Side-chain changes in a minibinder against a ClpX-type ZB domain-containing protein

A phenylalanine on one of the target's helices offers its flat, hydrophobic ring at this binding site, among other aromatic residues and charges of both signs. The target is a ClpX-type ZB domain-containing protein from Verrucomicrobiota, possibly just one domain of it, and the binder is a 66-residue minibinder.

Target sequence: MLPYKFVKHTEDIILRLLRIREARRLSESPLASSEDVQVLRGFIIENRRQIPSFALSHFDRLEAGGTPGIAAVENGRCSSCGAAVPADEIEYLEKNKNIGVCDGCFCFLYLPDEKFCDDGFFKRLLRAE

Starting binder: GEVLSPELKEPQNRLGYKYVKRYAKPSEWTPARIREILKADFPHLDEAQFEEHFRAVYAAAQAELQ

The two are predicted to dock like this:
Amino acid sequence: MLPYKFVKHTEDIILRLLRIREARRLSESPLASSEDVQVLRGFIIENRRQIPSFALSHFDRLEAGGTPGIAAVENGRCSSCGAAVPADEIEYLEKNKNIGVCDGCFCFLYLPDEKFCDDGFFKRLLRAE
Amino acid sequence: GEVLSPELKEPQNRLGYKYVKRYAKPSEWTPARIREILKADFPHLDEAQFEEHFRAVYAAAQAELQ
């Protein structure tokens, strides 16, 4: 049984990786102002500093190779490559809100949860919120 | 049948275990081979951290061979 503190740390890794990916996407939009790009790049730098080295290194390797470094499990499958996720991996993800690894594409896996979704987060960030 | 130790519920150790399974067949899961894989993929660990990581991953590999 993992301590509550460790479980919350894992959820933080997932959230920061997801936000880094979205911030990168927004910063590469032709509609982003130079001011927005500056804010998004600072956000990426700070969040990368907060991620444990093992996770950041693995994530970066996949993203540099052109595949998502993290993907949700949907309908028992990796949403990136479609590989079936074994039942014991599903149990691992469910029991402690852990971060998993896809056997097909090797990306990080997480179970969808409303805490990983905040539709207004970047809107607030870019408007000095 | 639970094959995972409490240490493999920790994400870093689980990732190490996944690296071993990806890069080596079960017949190759010797201490030397596993250390080689983990050193390549976890260069940031100091000696004590690395040995603890290795012990967790090696125990999981041995349990799977059962």

That ring is the target's Phe54. Each variant makes one change in the binder and is compared with the working design, the best so far. All structures and outcomes are in silico predictions, with binding judged from a model's score for the interface and never measured.

1. What happens when an arginine in the binder's first helix becomes a large aromatic residue, in p.Arg22Trp? Result: predicted affinity decreases. Both side chains rest against the target's Phe106, so the contact itself survives. The indole may fit that ring less well than a flexible arginine does, or the positive charge may be missed.

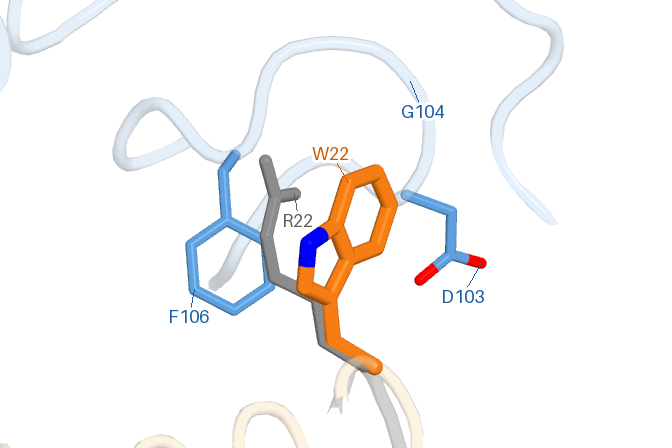
The p.Arg22Trp change, with the old side chain in gray, the new one in orange and target residues Asp103, Gly104 and Phe106 in blue. Dashes in these pictures mark polar contacts in a single prediction; the description keeps to bonds found in a majority of the models.

2. Can an acid replace a ring one turn earlier on that helix, as in p.Tyr19Glu? Result: the variant underperforms in silico. Tyrosine hydrogen-bonds to the target's His58 and lies against both His58 and Phe106. Glutamate only grazes those two and Arg61, which suggests that a negative charge here cannot make up for the lost ring and hydroxyl.

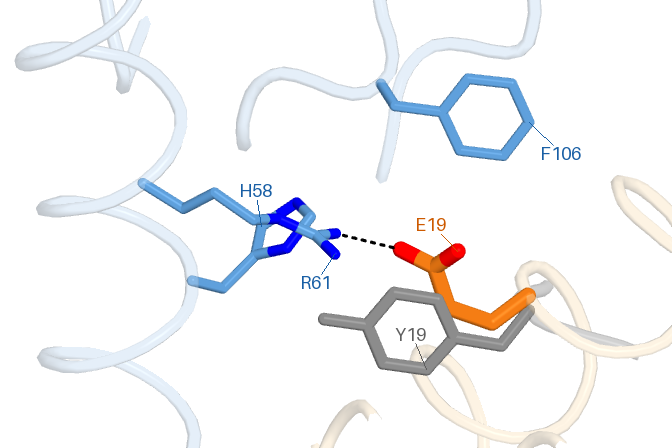
The p.Tyr19Glu change beside target His58, Arg61 and Phe106.

3. What does a new positive charge in the first helix do, in p.Gln12Arg? Result: predicted affinity is about the same, and Gln12 stays. Glutamine and arginine each lean on the target's Phe54. Their methylene groups could serve equally well there, leaving the polar tip with little influence.

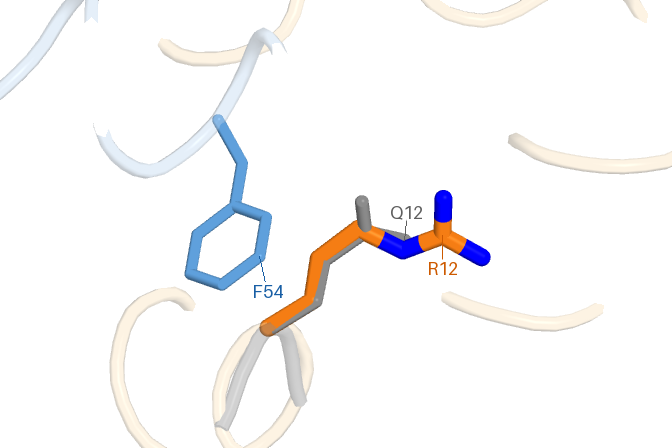
The p.Gln12Arg change beside target Phe54.

4. And if a charge near the start of that helix is reversed, with p.Glu10Lys? Result: the variant is level by the score and is not kept. Glutamate only brushes the target's Phe6 and Tyr92, and lysine brushes Tyr92 alone. The position seems too peripheral for its charge to matter much.

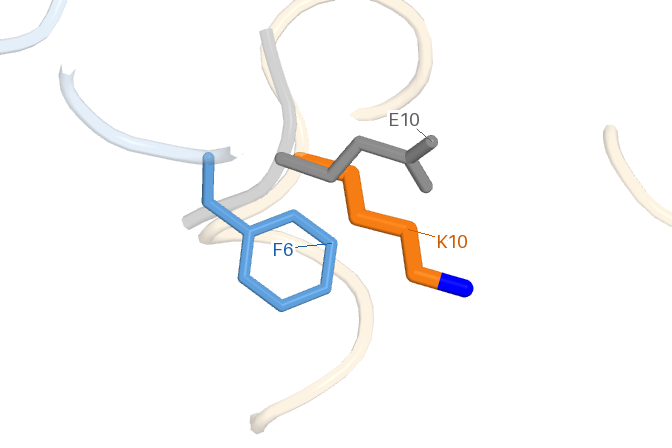
The p.Glu10Lys change with target Phe6.

5. How does a small, branched residue fare at position 22, in p.Arg22Val? Result: the modelled interaction gets much weaker. Arginine reaches the target's Phe106, whereas with valine the binder cannot be placed reliably at all. Valine is short, uncharged and a poor helix former, and any of these traits could contribute.

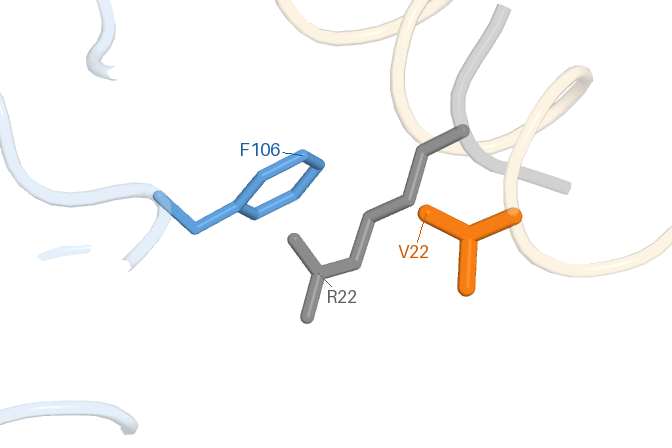
The p.Arg22Val change with target Phe106.

6. In the binder's second helix, what follows when an acid becomes an amide, in p.Asp41Gln? Result: predicted affinity hardly moves, and Asp41 is retained. Aspartate forms a salt bridge with the target's Arg61, and glutamine makes a hydrogen bond to the same residue. A neutral polar partner apparently serves this arginine about as well as a charged one.

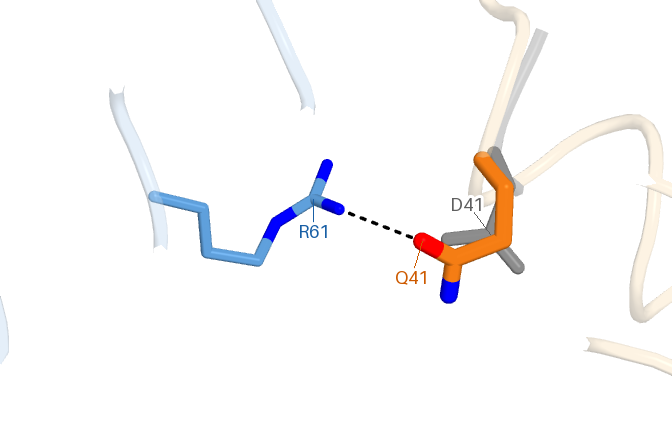
The p.Asp41Gln change beside target Arg61.

7. Is leucine, longer than valine and comfortable in helices, a match for arginine in p.Arg22Leu? Result: the variant is far inferior by the score. The arginine's packing against target Phe106 gives way to a complex with no dependable arrangement, so helix preference alone is an unlikely explanation. Since tryptophan costs less than either aliphatic residue, the position may favor a long reach ending in a flat group.

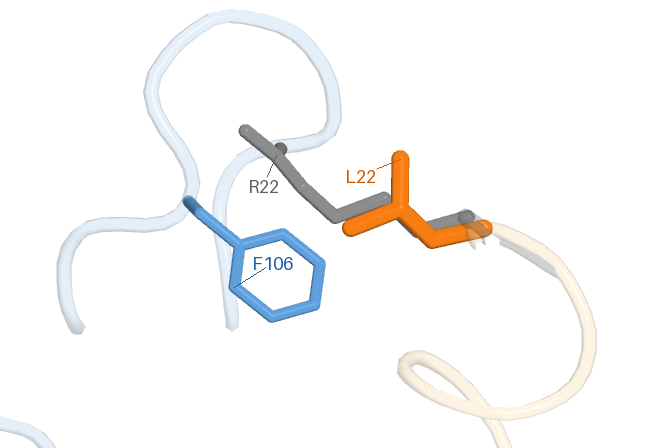
The p.Arg22Leu change with target Phe106.

8. What does an added hydroxyl do in the loop after the second helix, in p.Phe42Tyr? Result: the modelled interaction is essentially unchanged, so Phe42 remains. Either ring sits against the target's Phe54, and the hydroxyl finds no hydrogen-bond partner on the target. Binder Leu15 picks up a contact with target Val101, to no evident benefit.

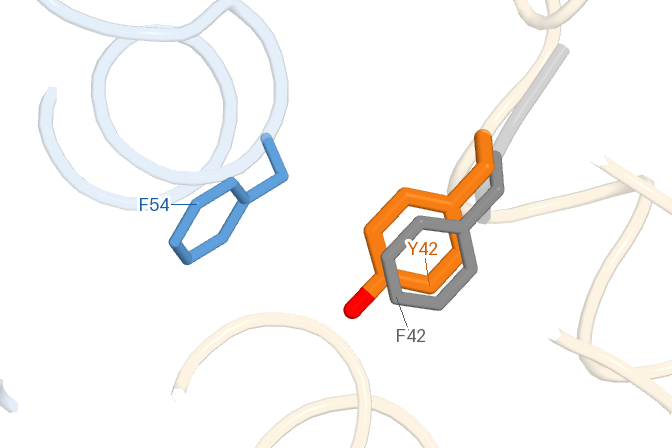
The p.Phe42Tyr change beside target Phe54.

9. Back in the first helix, what comes of trading a long, charged side chain for a small polar one, in p.Arg14Ser? Result: predicted affinity decreases sharply. Arginine makes a salt bridge to the target's Glu89 and lies along Tyr92, while the serine variant has no trustworthy docked position. This working design may depend on those contacts, or serine may unsettle the helix, and the variant cannot separate the two.

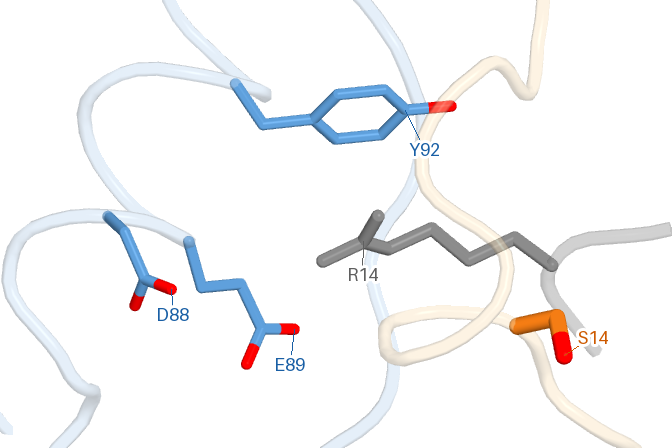
The p.Arg14Ser change with target Asp88, Glu89 and Tyr92.

10. Can the next position along the helix take a charge, as in p.Leu15Lys? Result: the variant underperforms badly in silico. Leucine nestles against the target's Phe54 and His58, but with lysine the binder's placement becomes uncertain. A likely reason is the cost of taking a charged amine out of water and setting it among largely nonpolar neighbors.

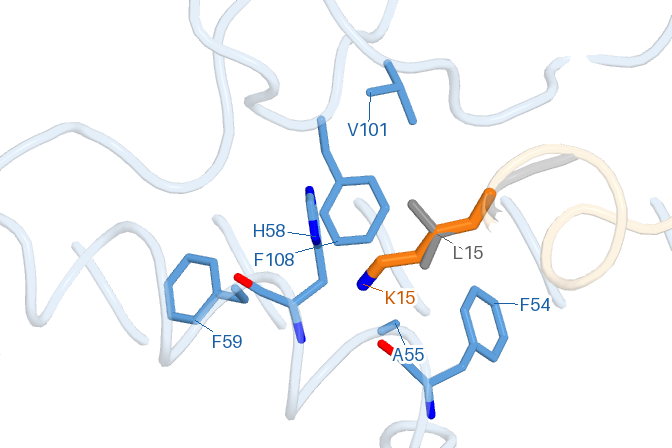
The p.Leu15Lys variant laid onto the earlier design's pose, with target Phe54, Ala55, His58, Phe59, Val101 and Phe108.

11. What if that position stays hydrophobic but loses its branch, in p.Leu15Met? Result: the modelled interaction gets weaker. Methionine keeps leucine's contacts with the target's Phe54 and His58 and also reaches Val101 and Phe108, so the contacts do not explain the decline. Perhaps the compact leucine fits better than a more flexible chain.

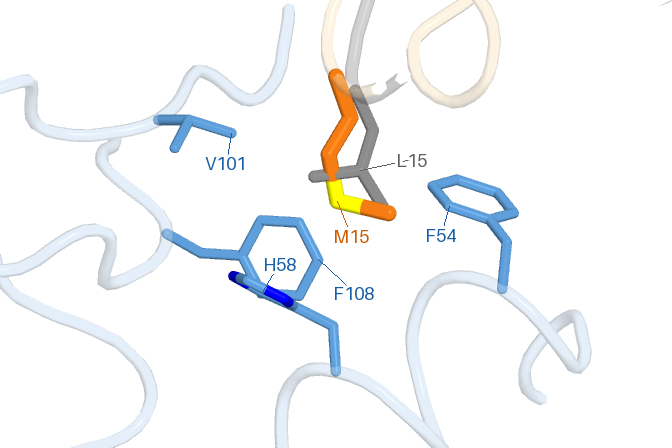
The p.Leu15Met change among target Phe54, His58, Val101 and Phe108.

12. One turn further on, how does a hydrophobic residue compare with lysine, in p.Lys18Ile? Result: it is far inferior by the score. Lysine does two jobs, pairing its amine with the target's Glu89 and Asp103 while its carbon chain lies on Val101 and Phe106. The isoleucine variant yields no convincing bound arrangement, plausibly because a short, branched hydrocarbon offers the two acids nothing.

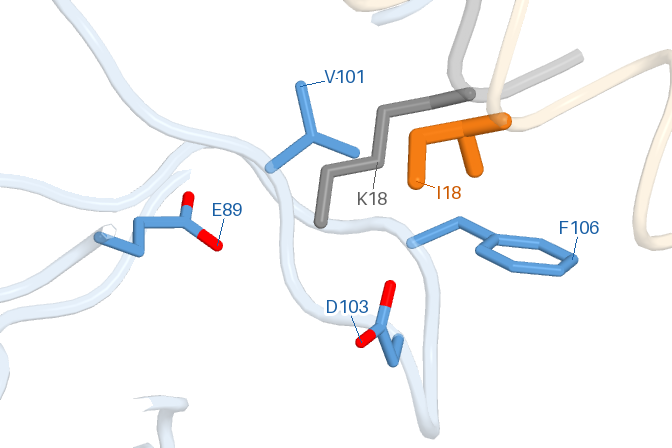
The p.Lys18Ile change with target Glu89, Val101, Asp103 and Phe106.

13. What does a larger ring do in the loop beyond the second helix, in p.His44Trp? Result: predicted affinity increases greatly, and this variant becomes the working design. Histidine touches the target's Ser53 and Phe54, and tryptophan holds both contacts while extending to Ser57. The broader, more hydrophobic indole probably covers more of this target helix and shields it better from water.

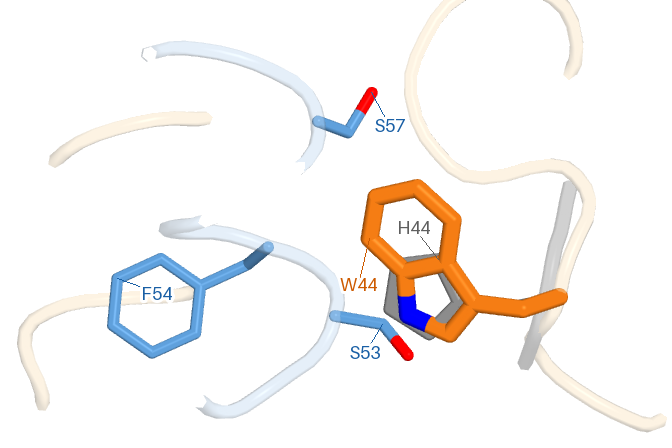
The p.His44Trp change beside target Ser53, Phe54 and Ser57.

14. With Trp44 in place, what happens when a proline early in the first helix becomes glutamine, in p.Pro11Gln? Result: the variant strongly outperforms the working design in silico and takes its place. Proline sits against the target's Phe54 and Ile99, whereas glutamine meets Thr10 and Phe54 and hydrogen-bonds to Tyr92 and Asn98. The binder also shifts on the target. Its Glu2 now rests on target Ser53 and hydrogen-bonds to both its side chain and its backbone, while binder Lys18 loses a hydrogen bond to the backbone of target Val101. The gain may come from the new polar contacts, the repositioning or both.

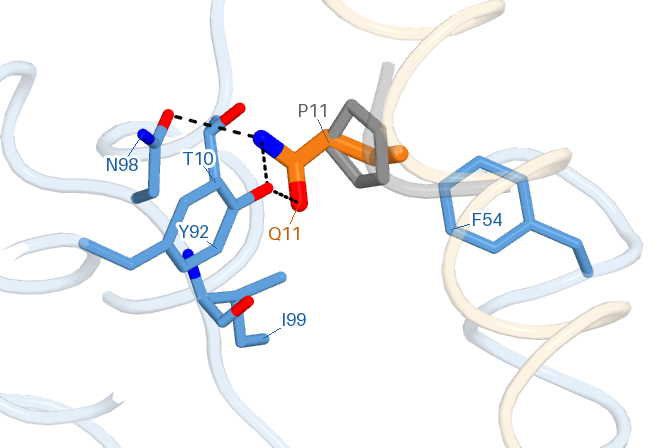
The p.Pro11Gln change among target Thr10, Phe54, Tyr92, Asn98 and Ile99.

15. Does it matter if that new amide becomes an acid, in p.Gln11Glu? Result: the two are comparable by the score, and Gln11 is kept. Glutamate preserves the Phe54 contact and the Tyr92 hydrogen bond on the target, exchanging the links to Thr10 and Asn98 for packing against Tyr92 and Ile99. Binder Tyr19 also loses a hydrogen bond to target Arg61. A polar group that reaches Tyr92 may be the useful feature the two share.

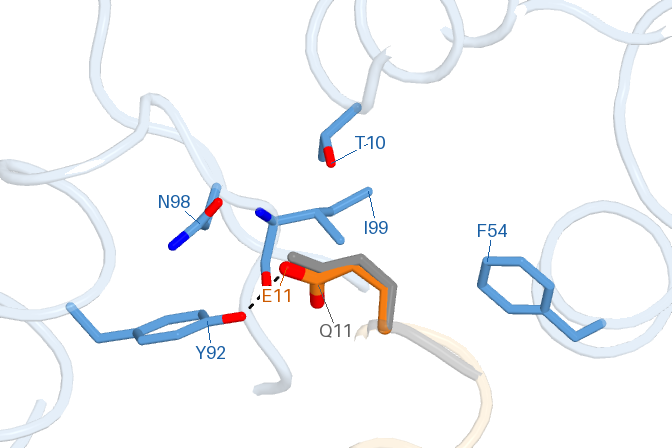
The p.Gln11Glu change among target Thr10, Phe54, Tyr92, Asn98 and Ile99.

16. How does an aromatic ring fare at position 15 of the first helix, in p.Leu15Tyr? Result: predicted affinity decreases steeply. Tyrosine retains the contacts with the target's Phe54 and His58, adds Val101 and Phe108, and hydrogen-bonds to His58. Elsewhere, binder Arg22 loses a hydrogen bond to the backbone of target Asp103. The added contacts give no warning of the outcome, but together with lysine and methionine, tyrosine points to a space suited to leucine's size, shape and nonpolar character.

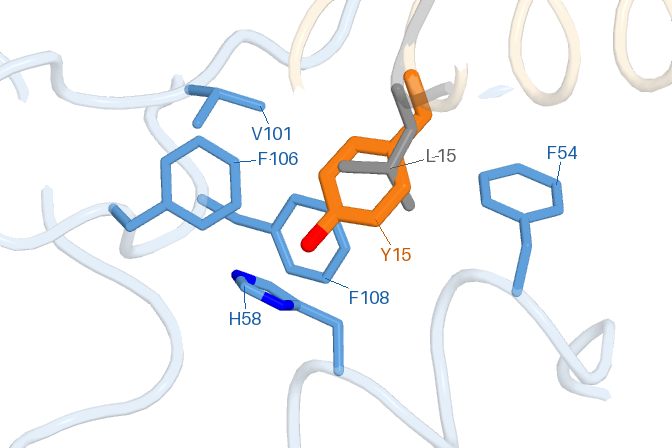
The p.Leu15Tyr change among target Phe54, His58, Val101, Phe106 and Phe108.

17. What does a neutral side chain of medium length do at position 14, in p.Arg14Gln? Result: the modelled interaction holds about steady, and Arg14 stays. The salt bridge to target Glu89 disappears, and glutamine only skims Tyr92. Binder Leu8 gains a contact with target Pro52 and binder Lys18 regains its bond to the Val101 backbone, while binder Tyr19 loses its bond to Arg61. The salt bridge thus looks dispensable here. Glutamine may suit the helix better than serine, or the working design may have grown more tolerant since that variant.

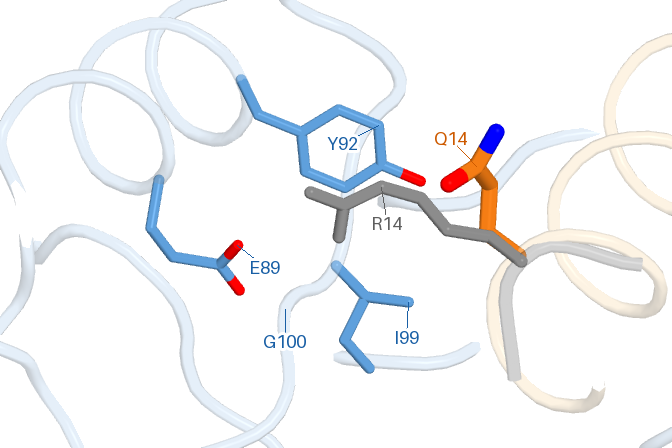
The p.Arg14Gln change with target Glu89, Tyr92, Ile99 and Gly100.

18. What does extra bulk do in the binder's N-terminal loop, in p.Val3Trp? Result: there is no clear difference in silico, and the change is not carried forward. Valine makes only glancing contact with the target's loop from Leu2 to Phe6, and tryptophan merely grazes Phe6. Binder Gln11 also loses its packing against target Thr10. A large ring seems to add little without a surface to settle on.

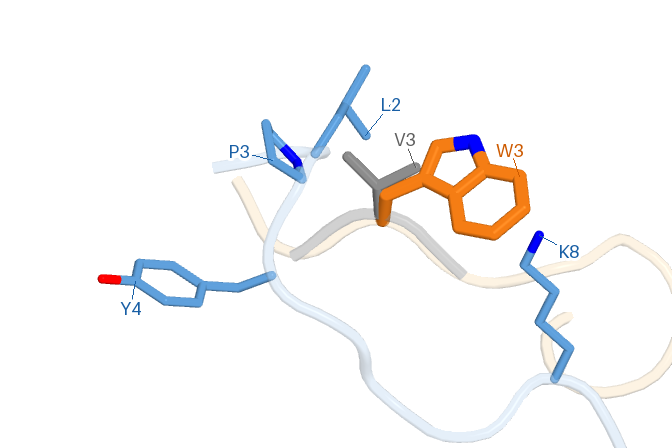
The p.Val3Trp change with target Leu2, Pro3, Tyr4 and Lys8.

19. Does a smaller ring behave differently there, in p.Val3Phe? Result: predicted affinity is again about the same, and Val3 remains. Phenylalanine replaces valine's faint contacts with real packing against the target's Tyr4, but binder Gln11 once more parts from target Thr10. The two effects may cancel, or both may be minor.

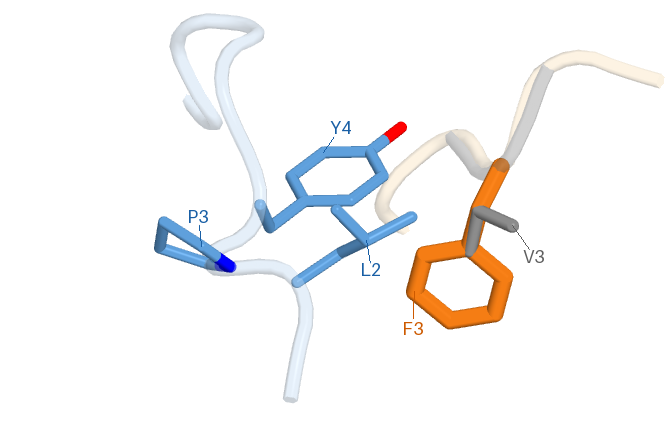
The p.Val3Phe change with target Leu2, Pro3 and Tyr4.

The best design overall is p.Pro11Gln/p.His44Trp, which is far superior to the start by the score and has a confidently predicted interface.

Final binder: GEVLSPELKEQQNRLGYKYVKRYAKPSEWTPARIREILKADFPWLDEAQFEEHFRAVYAAAQAELQ

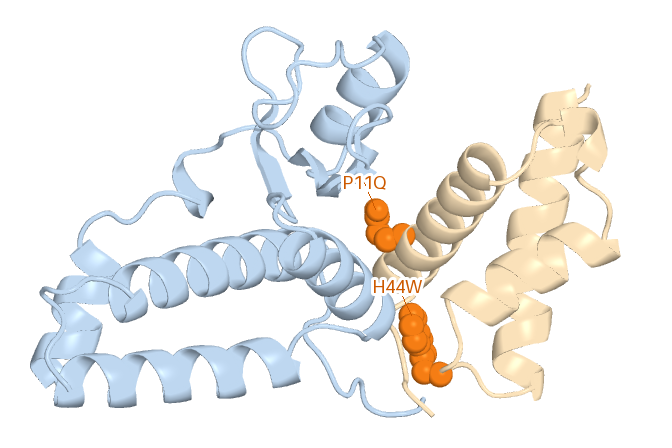
The whole final complex, with the target in pale blue, the binder in pale orange and the side chains that differ from the start as orange spheres.

So what does this target want from a binder? The predictions favor surrounding its Phe54 with binder positions 11, 12, 15, 42 and 44. They prefer a broad indole at 44, leucine at 15, and glutamine or glutamate at 11, within hydrogen-bonding reach of target Tyr92. Around the target's Phe106, they favor three side chains that combine packing with polar bonds: Lys18 pairing with target Glu89 and Asp103, Tyr19 bonding to target His58 and Arg61, and Arg22 reaching the target's backbone at Asp103. Binder Glu2, Leu4, Ser5, Glu7 and Leu8 extend the modelled interface over the target's N-terminal segment and the region around Ser53, although no variant tests them.

The predictions leave some freedom at binder positions 3, 10 and 12, and accept glutamine at 41, tyrosine at 42 and, in the final design, glutamine at 14. They disfavor serine at 14, a charged, longer or bulkier residue at 15, an acid at 19, and hydrophobic replacements at 18 or 22. Touching more target residues is no guarantee of higher predicted affinity, which seems to depend on how well each side chain's shape and polarity match its surroundings.